Nanobody edits against Fe2+ transport system protein A

The target is Fe2+ transport system protein A from Cyanobacteriota: MNALSTVKIGQPQTVVCLQTQDDAILQKLMAFGILPGSNLVLEQRFPSYIIMVGRTRTALDRETAQTIFVESR

The starting nanobody, numbered sequentially along its chain: QVQLQESGGGLVQAGDSLRLSCAASGRTSNIKAMGWFRQAPGKEREFVAASFKKEIYADSVKGRFTISRNNAKNTVYLQMNSLKPEDTAVYYCVAIITLLSTSTGTLFAVVYWGQGTQVTVSS

Predicted complex (target, then binder):
């Protein structure tokens, strides 16, 4: 599994784990539908993380994005 | 380690109310949060509501649905009022726990899913 920050832009990914116990981060990720098993694509990492989840683009701050670990599809 | 049993689904008419229940068993002392997702035919699974320290809701259900807990029964409820045909879906209970990874020494979230309960809202 790889940190989201290290993956190829445009490469389909599946979330394998979330490395956090912070309630605020978990609430945010859950509301965006980002949980183990979710499919996503990294579209931008600078100046902020933009990911595609389903048909929705979501902007994540660095702290939140750093908790997401994925595996290529 | 956590088993989830949903109940309360069924067929109702638009405007009706329905209450879903999800009972957790197993290692329930580790549960950080419980909540609900739903999936309609041909659509992606979507967030509905969750109970952390506070309650959060998807915009599409805010003001109509209420999540609550009974601590003595380790049970979460979803009260669904003013139901619409677009609320038709399989509703899944979820539980979130955090675990320590023995390989990395870090904390990570684990999600348990129930098997789902069908809610059908006819017009």
């Amino acid at each position: 599994m790889n940190a989201l920050s290290t993956v190829k832009i445009g490469q389909p990914q599946t979330v394998v784990c979330l490395q956090t116990q912070d309630d605020a981060i978990l609430q945010k990720l859950m509301a965006f539908g980002i949980l183990p098993g979710s499919n996503l694509v990294l579209e931008q990492r600078f100046p902020s993380y933009i990911i595609m989840v389903g048909r929705t683009r979501t902007a994540l701050d660095r702290e939140t994005a750093q908790t997401i670990f994925v595996e290529s599809r | 380690q956590v088993q989830l049993q949903e109940s309360g689904g069924g067929l109702v008419q638009a405007g009706d109310s329905l209450r879903l229940s999800c009972a957790a068993s197993g290692r329930t002392s580790n549960i950080k949060a419980m909540g609900w997702f739903r999936q309609a035919p041909g659509k992606e699974r979507e967030f509905v509501a969750a109970s952390f320290k506070k309650e959060i809701y998807a915009d599409s259900v805010k003001g109509r649905f209420t999540i609550s807990r009974n601590n003595a029964k380790n049970t979460v409820y979803l009260q669904m009022n003013s139901l619409k045909p677009e609320d038709t879906a399989v509703y899944y209970c979820v539980a979130i726990i955090t675990l320590l990874s023995t390989s990395t020494g870090t904390l990570f979230a684990v999600v348990y899913w129930g098997q789902g309960t069908q809610v059908t809202v006819s017009s």

All structures and all changes in binding below are computed predictions, unconfirmed by measurement.

1. What does Phe52→Pro in the binder's CDR2 do? It is predicted to diminish binding greatly, and the starting design remains the current lead. Phe52 rests against Leu26, Gln27 and Met30 on a target helix, while the proline design cannot be placed reliably. Proline removes the aromatic ring and constrains the backbone, and either could be responsible.

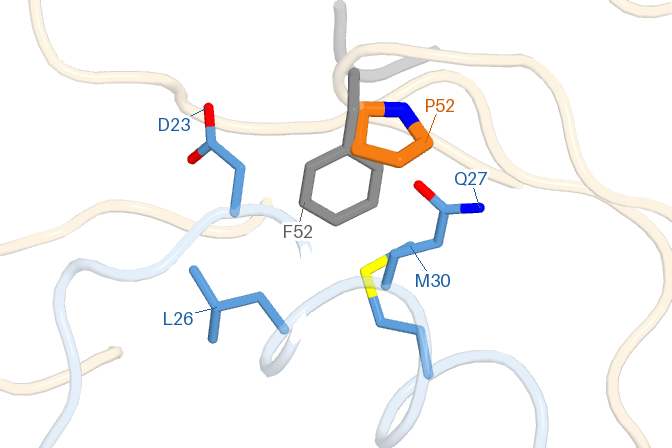
Phe52→Pro beside target Asp23, Leu26, Gln27 and Met30, with the old side chain gray, the new one orange and target residues blue. Throughout, dashed lines are the polar contacts of just the one model drawn; the description keeps to bonds found in a majority of the models.

2. How does Leu107→Arg in CDR3 fare? Computed binding goes up, making this the current lead. Like leucine, arginine lies against target Gln21 and forms a backbone-to-backbone hydrogen bond with target Thr20. It also hydrogen-bonds to Gln21, which suggests that a long side chain with a polar tip suits this loop of the target.

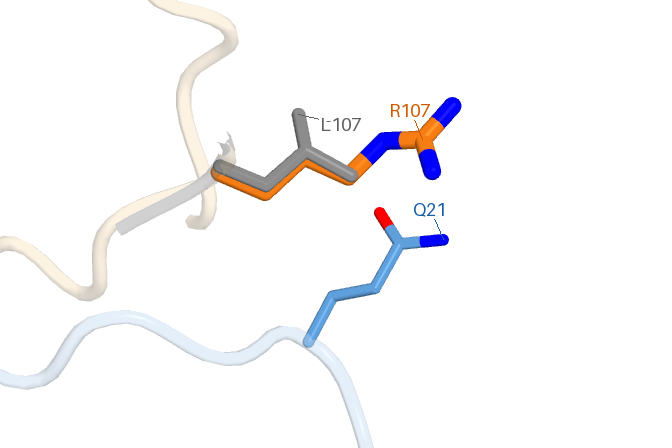
Leu107→Arg next to target Gln21.

3. What follows from Ile56→Pro + Phe108→Met? The design ranks far worse, and neither edit is kept. In CDR2, proline still meets target Gln27, as isoleucine does. In CDR3, Phe108 touches target Cys17 and Gln19, but methionine reaches only Cys17. The cost could come from the missing ring, from proline straining the backbone, or from both.

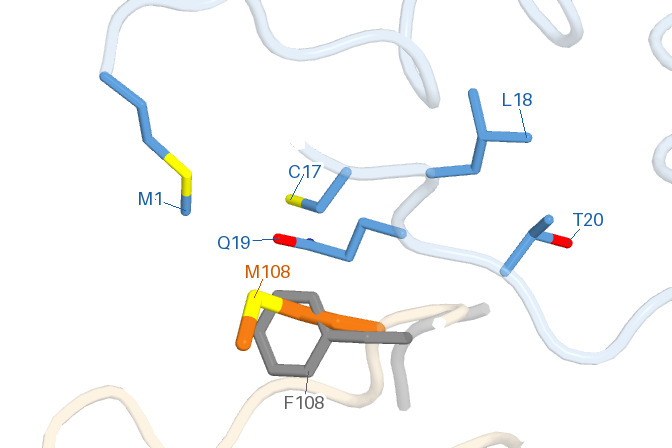
Phe108→Met among target Met1, Cys17, Leu18, Gln19 and Thr20.

4. How does Thr98→Asn + Arg107→Asn, both in CDR3, compare with the current lead? It is expected to be a weaker binder and is set aside. Asn107 reproduces arginine's contacts with target Thr20 and Gln21. Thr98 sits against Gln21, however, whereas Asn98 only grazes Thr20, Gln21 and Leu26 of the target. The binder's Lys32 also loses its hydrogen bond to the Gln21 backbone, so a looser hold on this loop is a plausible cause.

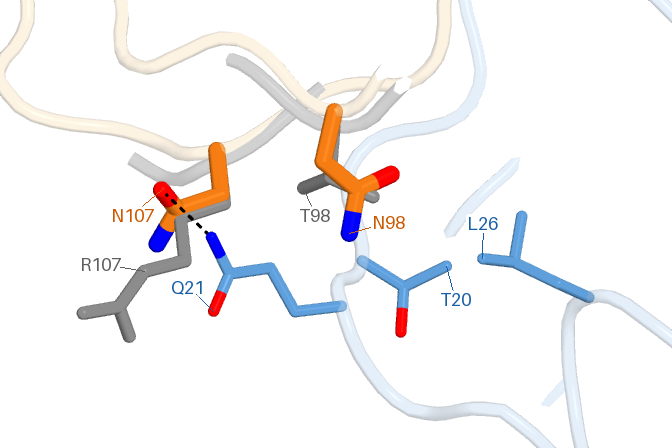
Arg107→Asn and Thr98→Asn near target Thr20, Gln21 and Leu26.

5. What is the effect of Lys53→Arg + Val111→Leu? The predicted effect is strongly negative, so the current lead stands. Lys53 in CDR2 hardly reaches target Asp23, while Val111 in CDR3 nestles against target Leu35 and Pro36. The edited design has no dependable binding position. Leucine may be too large for valine's place, but its effect cannot be separated from arginine's.

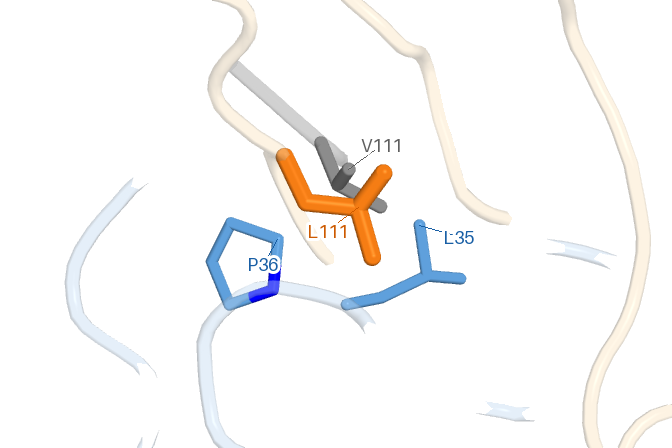
Val111→Leu beside target Leu35 and Pro36.

6. Where does Ile56→Phe + Val110→Thr rank? It ranks better, and both edits enter the current lead. Phenylalanine takes over isoleucine's contact with target Gln27, perhaps offering a broader surface to that helix residue. In CDR3, Val110 has no lasting target contact, and threonine just brushes target Pro36. Meanwhile, binder Phe37 leaves target Gly33 and binder Thr98 leaves target Gln21. These contacts do not establish which edit helps.

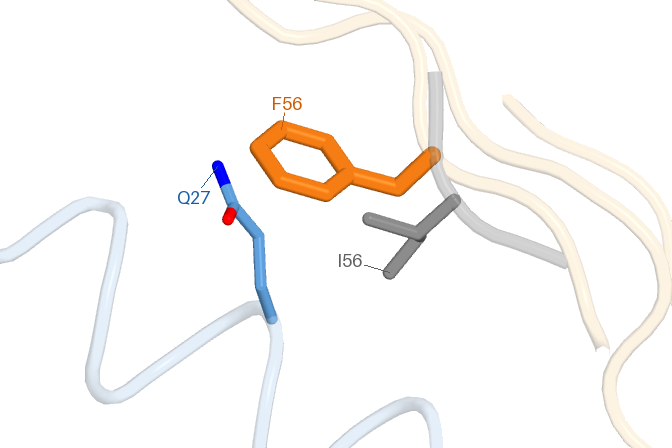
Ile56→Phe next to target Gln27.

7. What happens with Ala109→Gly + Val111→Leu in CDR3? Computed binding goes down sharply, and both edits are dropped. Ala109 forms a backbone-to-backbone hydrogen bond with Leu18 on a target strand, whereas the more flexible glycine only skims the area. Leu111 keeps target Pro36 but loses Leu35.

The binder also shifts. Its Glu44 gains a hydrogen bond to target Asn39, and its Phe47 moves onto target Gly33 and Leu35. In exchange, binder Phe37 and Phe47 leave target Met30, and binder Lys32 releases the target's Gln21 backbone, apparently a poor trade.

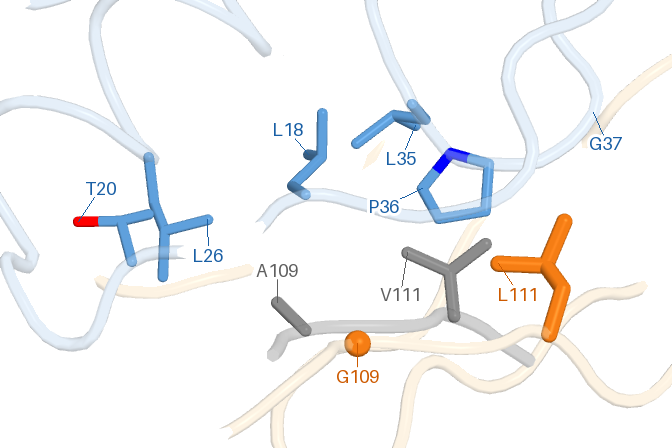
Ala109→Gly and Val111→Leu with target Leu18, Thr20, Leu26, Leu35, Pro36 and Gly37.

8. How does the binder respond to Lys32→Pro + Phe56→Tyr? It is expected to be a much weaker binder, with no trustworthy modelled complex, and the current lead is unchanged. Lys32 in CDR1 forms a salt bridge with target Asp23, hydrogen-bonds to the Gln21 backbone and lies along Gln21 and Leu26. Proline can supply neither the charge nor the hydrogen bond. That makes it the likelier cause, although the hydroxyl added at position 56, by target Gln27, is not tested alone.

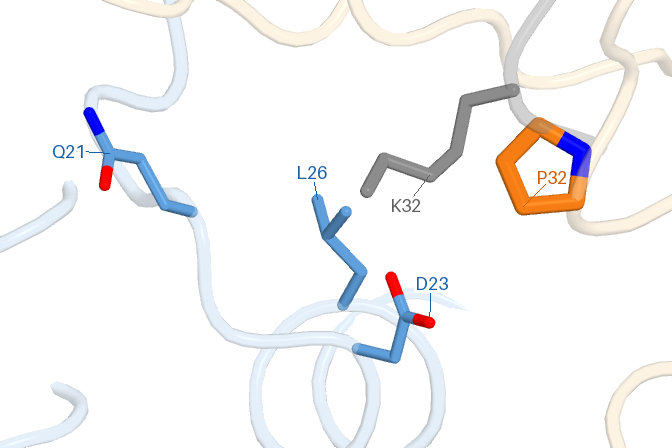
Lys32→Pro beside target Gln21, Asp23 and Leu26.

9. What comes of Thr106→Ile + Phe108→Tyr in CDR3? The pair is predicted to boost binding, and this design becomes the current lead. Isoleucine gives up threonine's hydrogen bond to target Gln19 but stays against it, and the ring at 108 now meets Gln19 instead of target Cys17. Binder Thr98 regains its contact with target Gln21, while binder Arg107 loses its hydrogen bonds to target Thr20 and Gln21. Better packing around Gln19 may outweigh the lost bonds, though neither edit can take the credit alone.

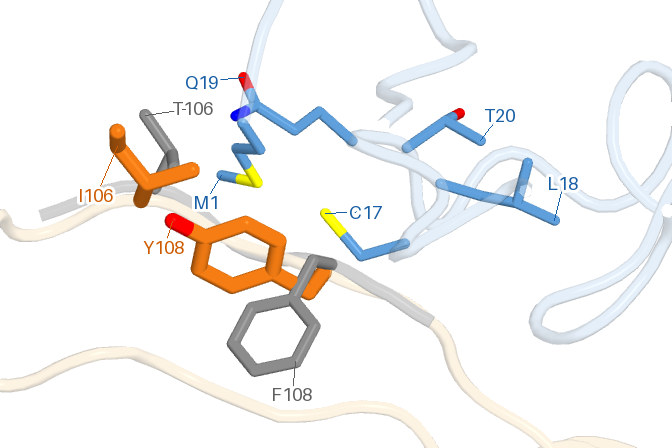
Phe108→Tyr and Thr106→Ile among target Met1, Cys17, Leu18, Gln19 and Thr20.

10. What does Ala109→Leu do by itself? The design ranks far worse and is discarded. Leucine retains alanine's backbone bond to target Leu18 and its contact with target Leu26, but the binder changes position. Its framework picks up target Gly37 and Asn39, while its Phe37 and Phe47 come off target Met30 and its Lys32 loses the bond to target Gln21. The extra bulk seems hard to fit in this setting.

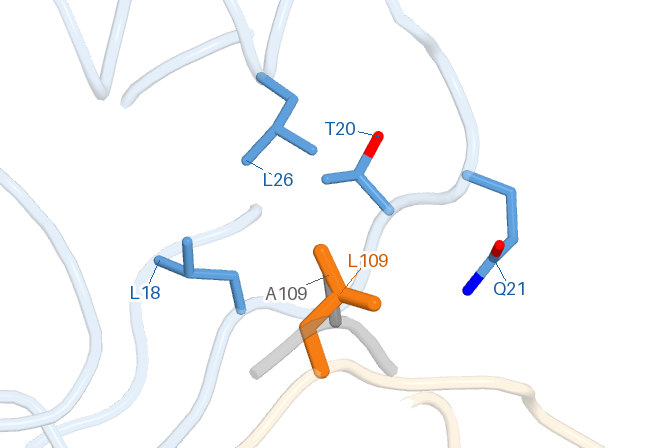
Ala109→Leu near target Leu18, Thr20, Gln21 and Leu26.

11. And Arg107→Leu + Ala109→Leu? Computed binding falls steeply, so the current lead stays. Leu107 touches target Gln21 as arginine does, and Leu109 keeps target Leu18 and Leu26 while adding Thr20. Binder Ile96 reaches Leu26, and binder Thr98 exchanges packing on Gln21 for a hydrogen bond. The contacts do not explain the drop, but it agrees with the result for Leu109 alone.

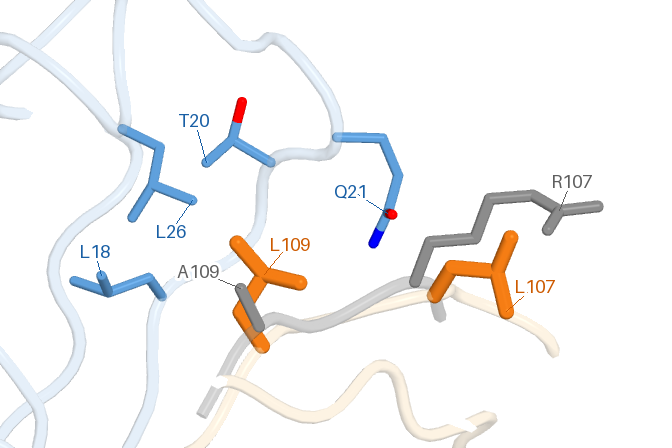
Ala109→Leu and Arg107→Leu near target Leu18, Thr20, Gln21 and Leu26.

12. What does Phe52→Leu change? Predicted binding is about the same, and the edit is not adopted. In the current lead, Phe52 spans target Asp23, Leu26, Gln27 and Met30, of which the smaller leucine keeps Asp23 and Gln27. Its neighbors appear to compensate: binder Phe56 reaches Met30, and binder Lys53 forms a salt bridge with Asp23.

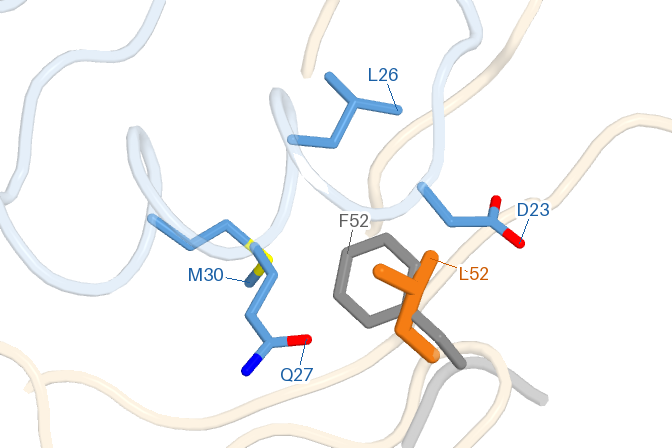
Phe52→Leu beside target Asp23, Leu26, Gln27 and Met30.

13. How does Leu99→Arg + Arg107→Leu in CDR3 turn out? The predicted effect is negative, and neither edit is carried forward. The backbone of Leu99 hydrogen-bonds to target Gln21, whereas Arg99 makes no consistent contact with the target. Position 107 still touches Gln21. The lost bond may matter, but this design alone cannot divide the cost between the edits.

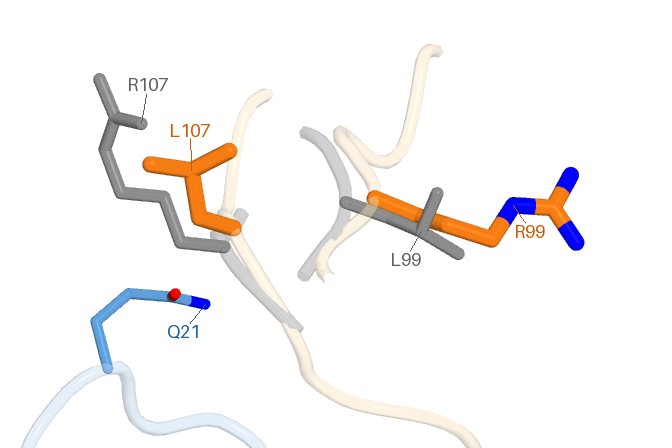
Arg107→Leu and Leu99→Arg with target Gln21.

14. What about Arg107→Leu alone? It is predicted to diminish binding, so arginine stays. Both side chains lie against target Gln21, and with leucine present, binder Thr98 even gains a hydrogen bond to it. The contacts therefore give no clear reason. Still, the result matches design 2, and it means Leu107 could account for the decline in design 13.

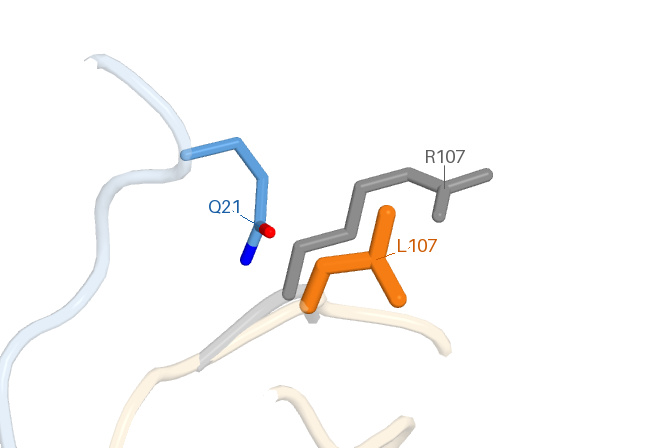
Arg107→Leu next to target Gln21.

15. Where does Phe52→Tyr + Arg107→Gly land? It ranks worse than the current lead, which is retained. Tyrosine adds a hydrogen bond to target Asp23 but loses Leu26. Glycine gives up the packing on target Gln21 and forms a backbone bond with Thr20. Binder Glu44 gains a salt bridge to target Arg73, and binder Arg45 bonds to target Gly37 and Asn39. Yet binder Phe37 and Phe47 again leave target Met30, and binder Lys32 loses its bond to Gln21. The new polar contacts do not seem to repay those losses.

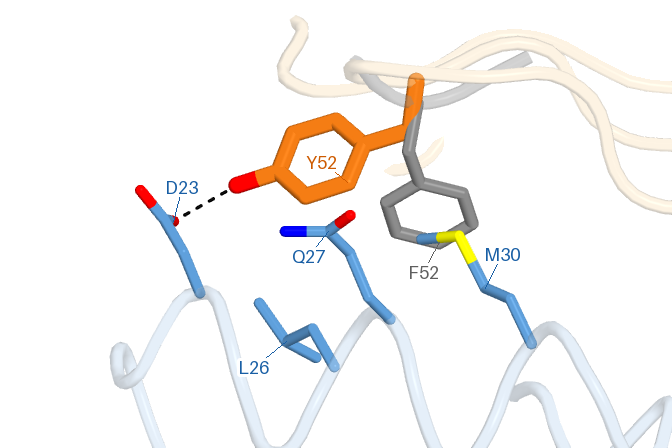
Phe52→Tyr with target Asp23, Leu26, Gln27 and Met30, the old binder laid onto the new pose.

16. What is the result of Ser101→Asn in CDR3? Computed binding is essentially unchanged, and serine is kept. Neither residue stays in contact with the target, so exchanging one small polar side chain for another probably leaves the interface undisturbed.

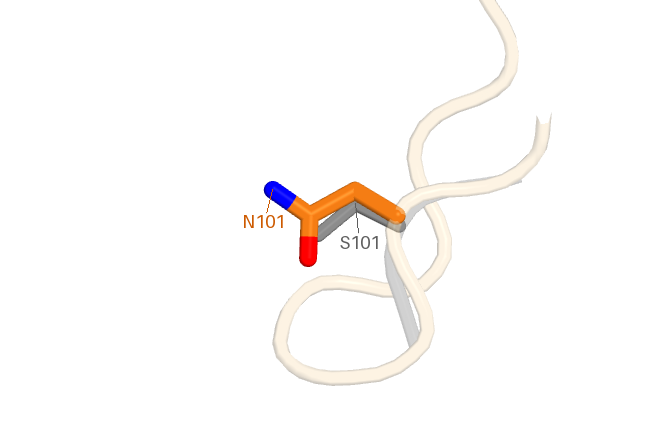
Ser101→Asn, with no target residue close enough to be drawn.

17. How does Arg107→Leu + Val111→Ala perform? This design is expected to be a weaker binder and is not kept. Leu107 stays against target Gln21, with binder Thr98 switching from packing to hydrogen bonding there. The shorter Ala111 holds target Pro36 but loses Leu35, which binder Ile96 now touches, and binder Ala109 slips off target Leu26. Since Leu107 ranks worse by itself, alanine's own cost is uncertain.

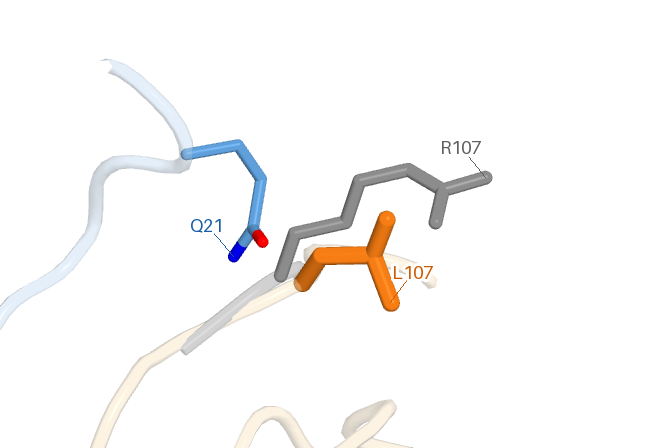
Arg107→Leu beside target Gln21.

18. What does Phe52→Leu + Ala109→Leu give? It ranks about level with the current lead and does not replace it. Leu52 keeps target Asp23 and Leu26 but loses Gln27 and Met30. As in design 12, binder Phe56 covers Met30 and binder Lys53 pairs with Asp23. Leu109 keeps target Leu18 and Leu26 and adds Thr20, while binder Thr98 and Val111 lose target Gln21 and Leu35, respectively. The large penalty of Leu109 alone is gone. Positions 52 and 109 both border Leu26, so shrinking one may make room for enlarging the other.

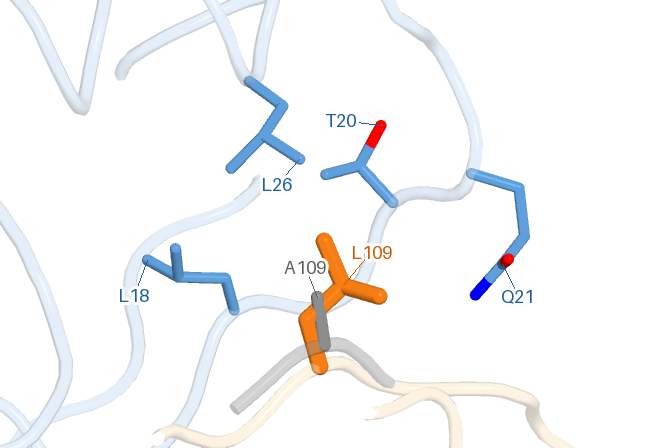
Ala109→Leu with target Leu18, Thr20, Gln21 and Leu26.

The best design overall is design 9, which carries Ile56→Phe + Thr106→Ile + Leu107→Arg + Phe108→Tyr + Val110→Thr. It ranks far better than the starting nanobody, and its interface is predicted with confidence.

Its sequence: QVQLQESGGGLVQAGDSLRLSCAASGRTSNIKAMGWFRQAPGKEREFVAASFKKEFYADSVKGRFTISRNNAKNTVYLQMNSLKPEDTAVYYCVAIITLLSTSTGIRYATVYWGQGTQVTVSS

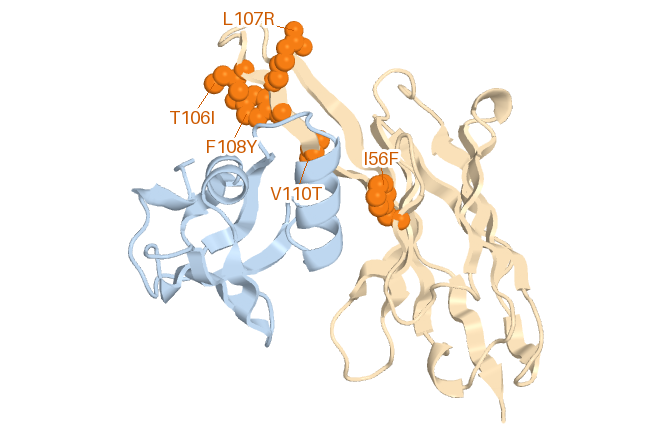
The whole final complex, with the target pale blue, the binder pale orange and side chains that differ from the start as orange spheres.

The predictions favor a binder that covers the target's helix with nonpolar side chains. Binder Phe37, Phe47, Ala50, Phe52 and Ile96 surround target Met30, and Phe56 lies against target Gln27. Position 52 accepts phenylalanine or leucine. Nearby, binder Val111 and Trp113 cover target Leu35, with valine also meeting Pro36.

Along the target's stretch from Leu18 to Asp23, the predictions favor mixed chemistry. Binder Lys32 supplies a positive charge for Asp23 and a hydrogen bond to the Gln21 backbone. Thr98, the Leu99 backbone and Arg107 also engage Gln21, with arginine preferred to leucine. Ile106 and Tyr108 together pack around Gln19. Position 109 bonds through its backbone to Leu18 and is best left as alanine while Phe52 is present.

The predictions argue against proline at binder position 52, and against leucine at 109 unless position 52 is also made smaller. Proline at 32 or 56, glycine at 109 and leucine at 111 are suspect too, though each appears only alongside another edit. New polar contacts at the edge of the site are not favored when they come at the price of the packing on target Met30 and the bond from binder Lys32 to target Gln21.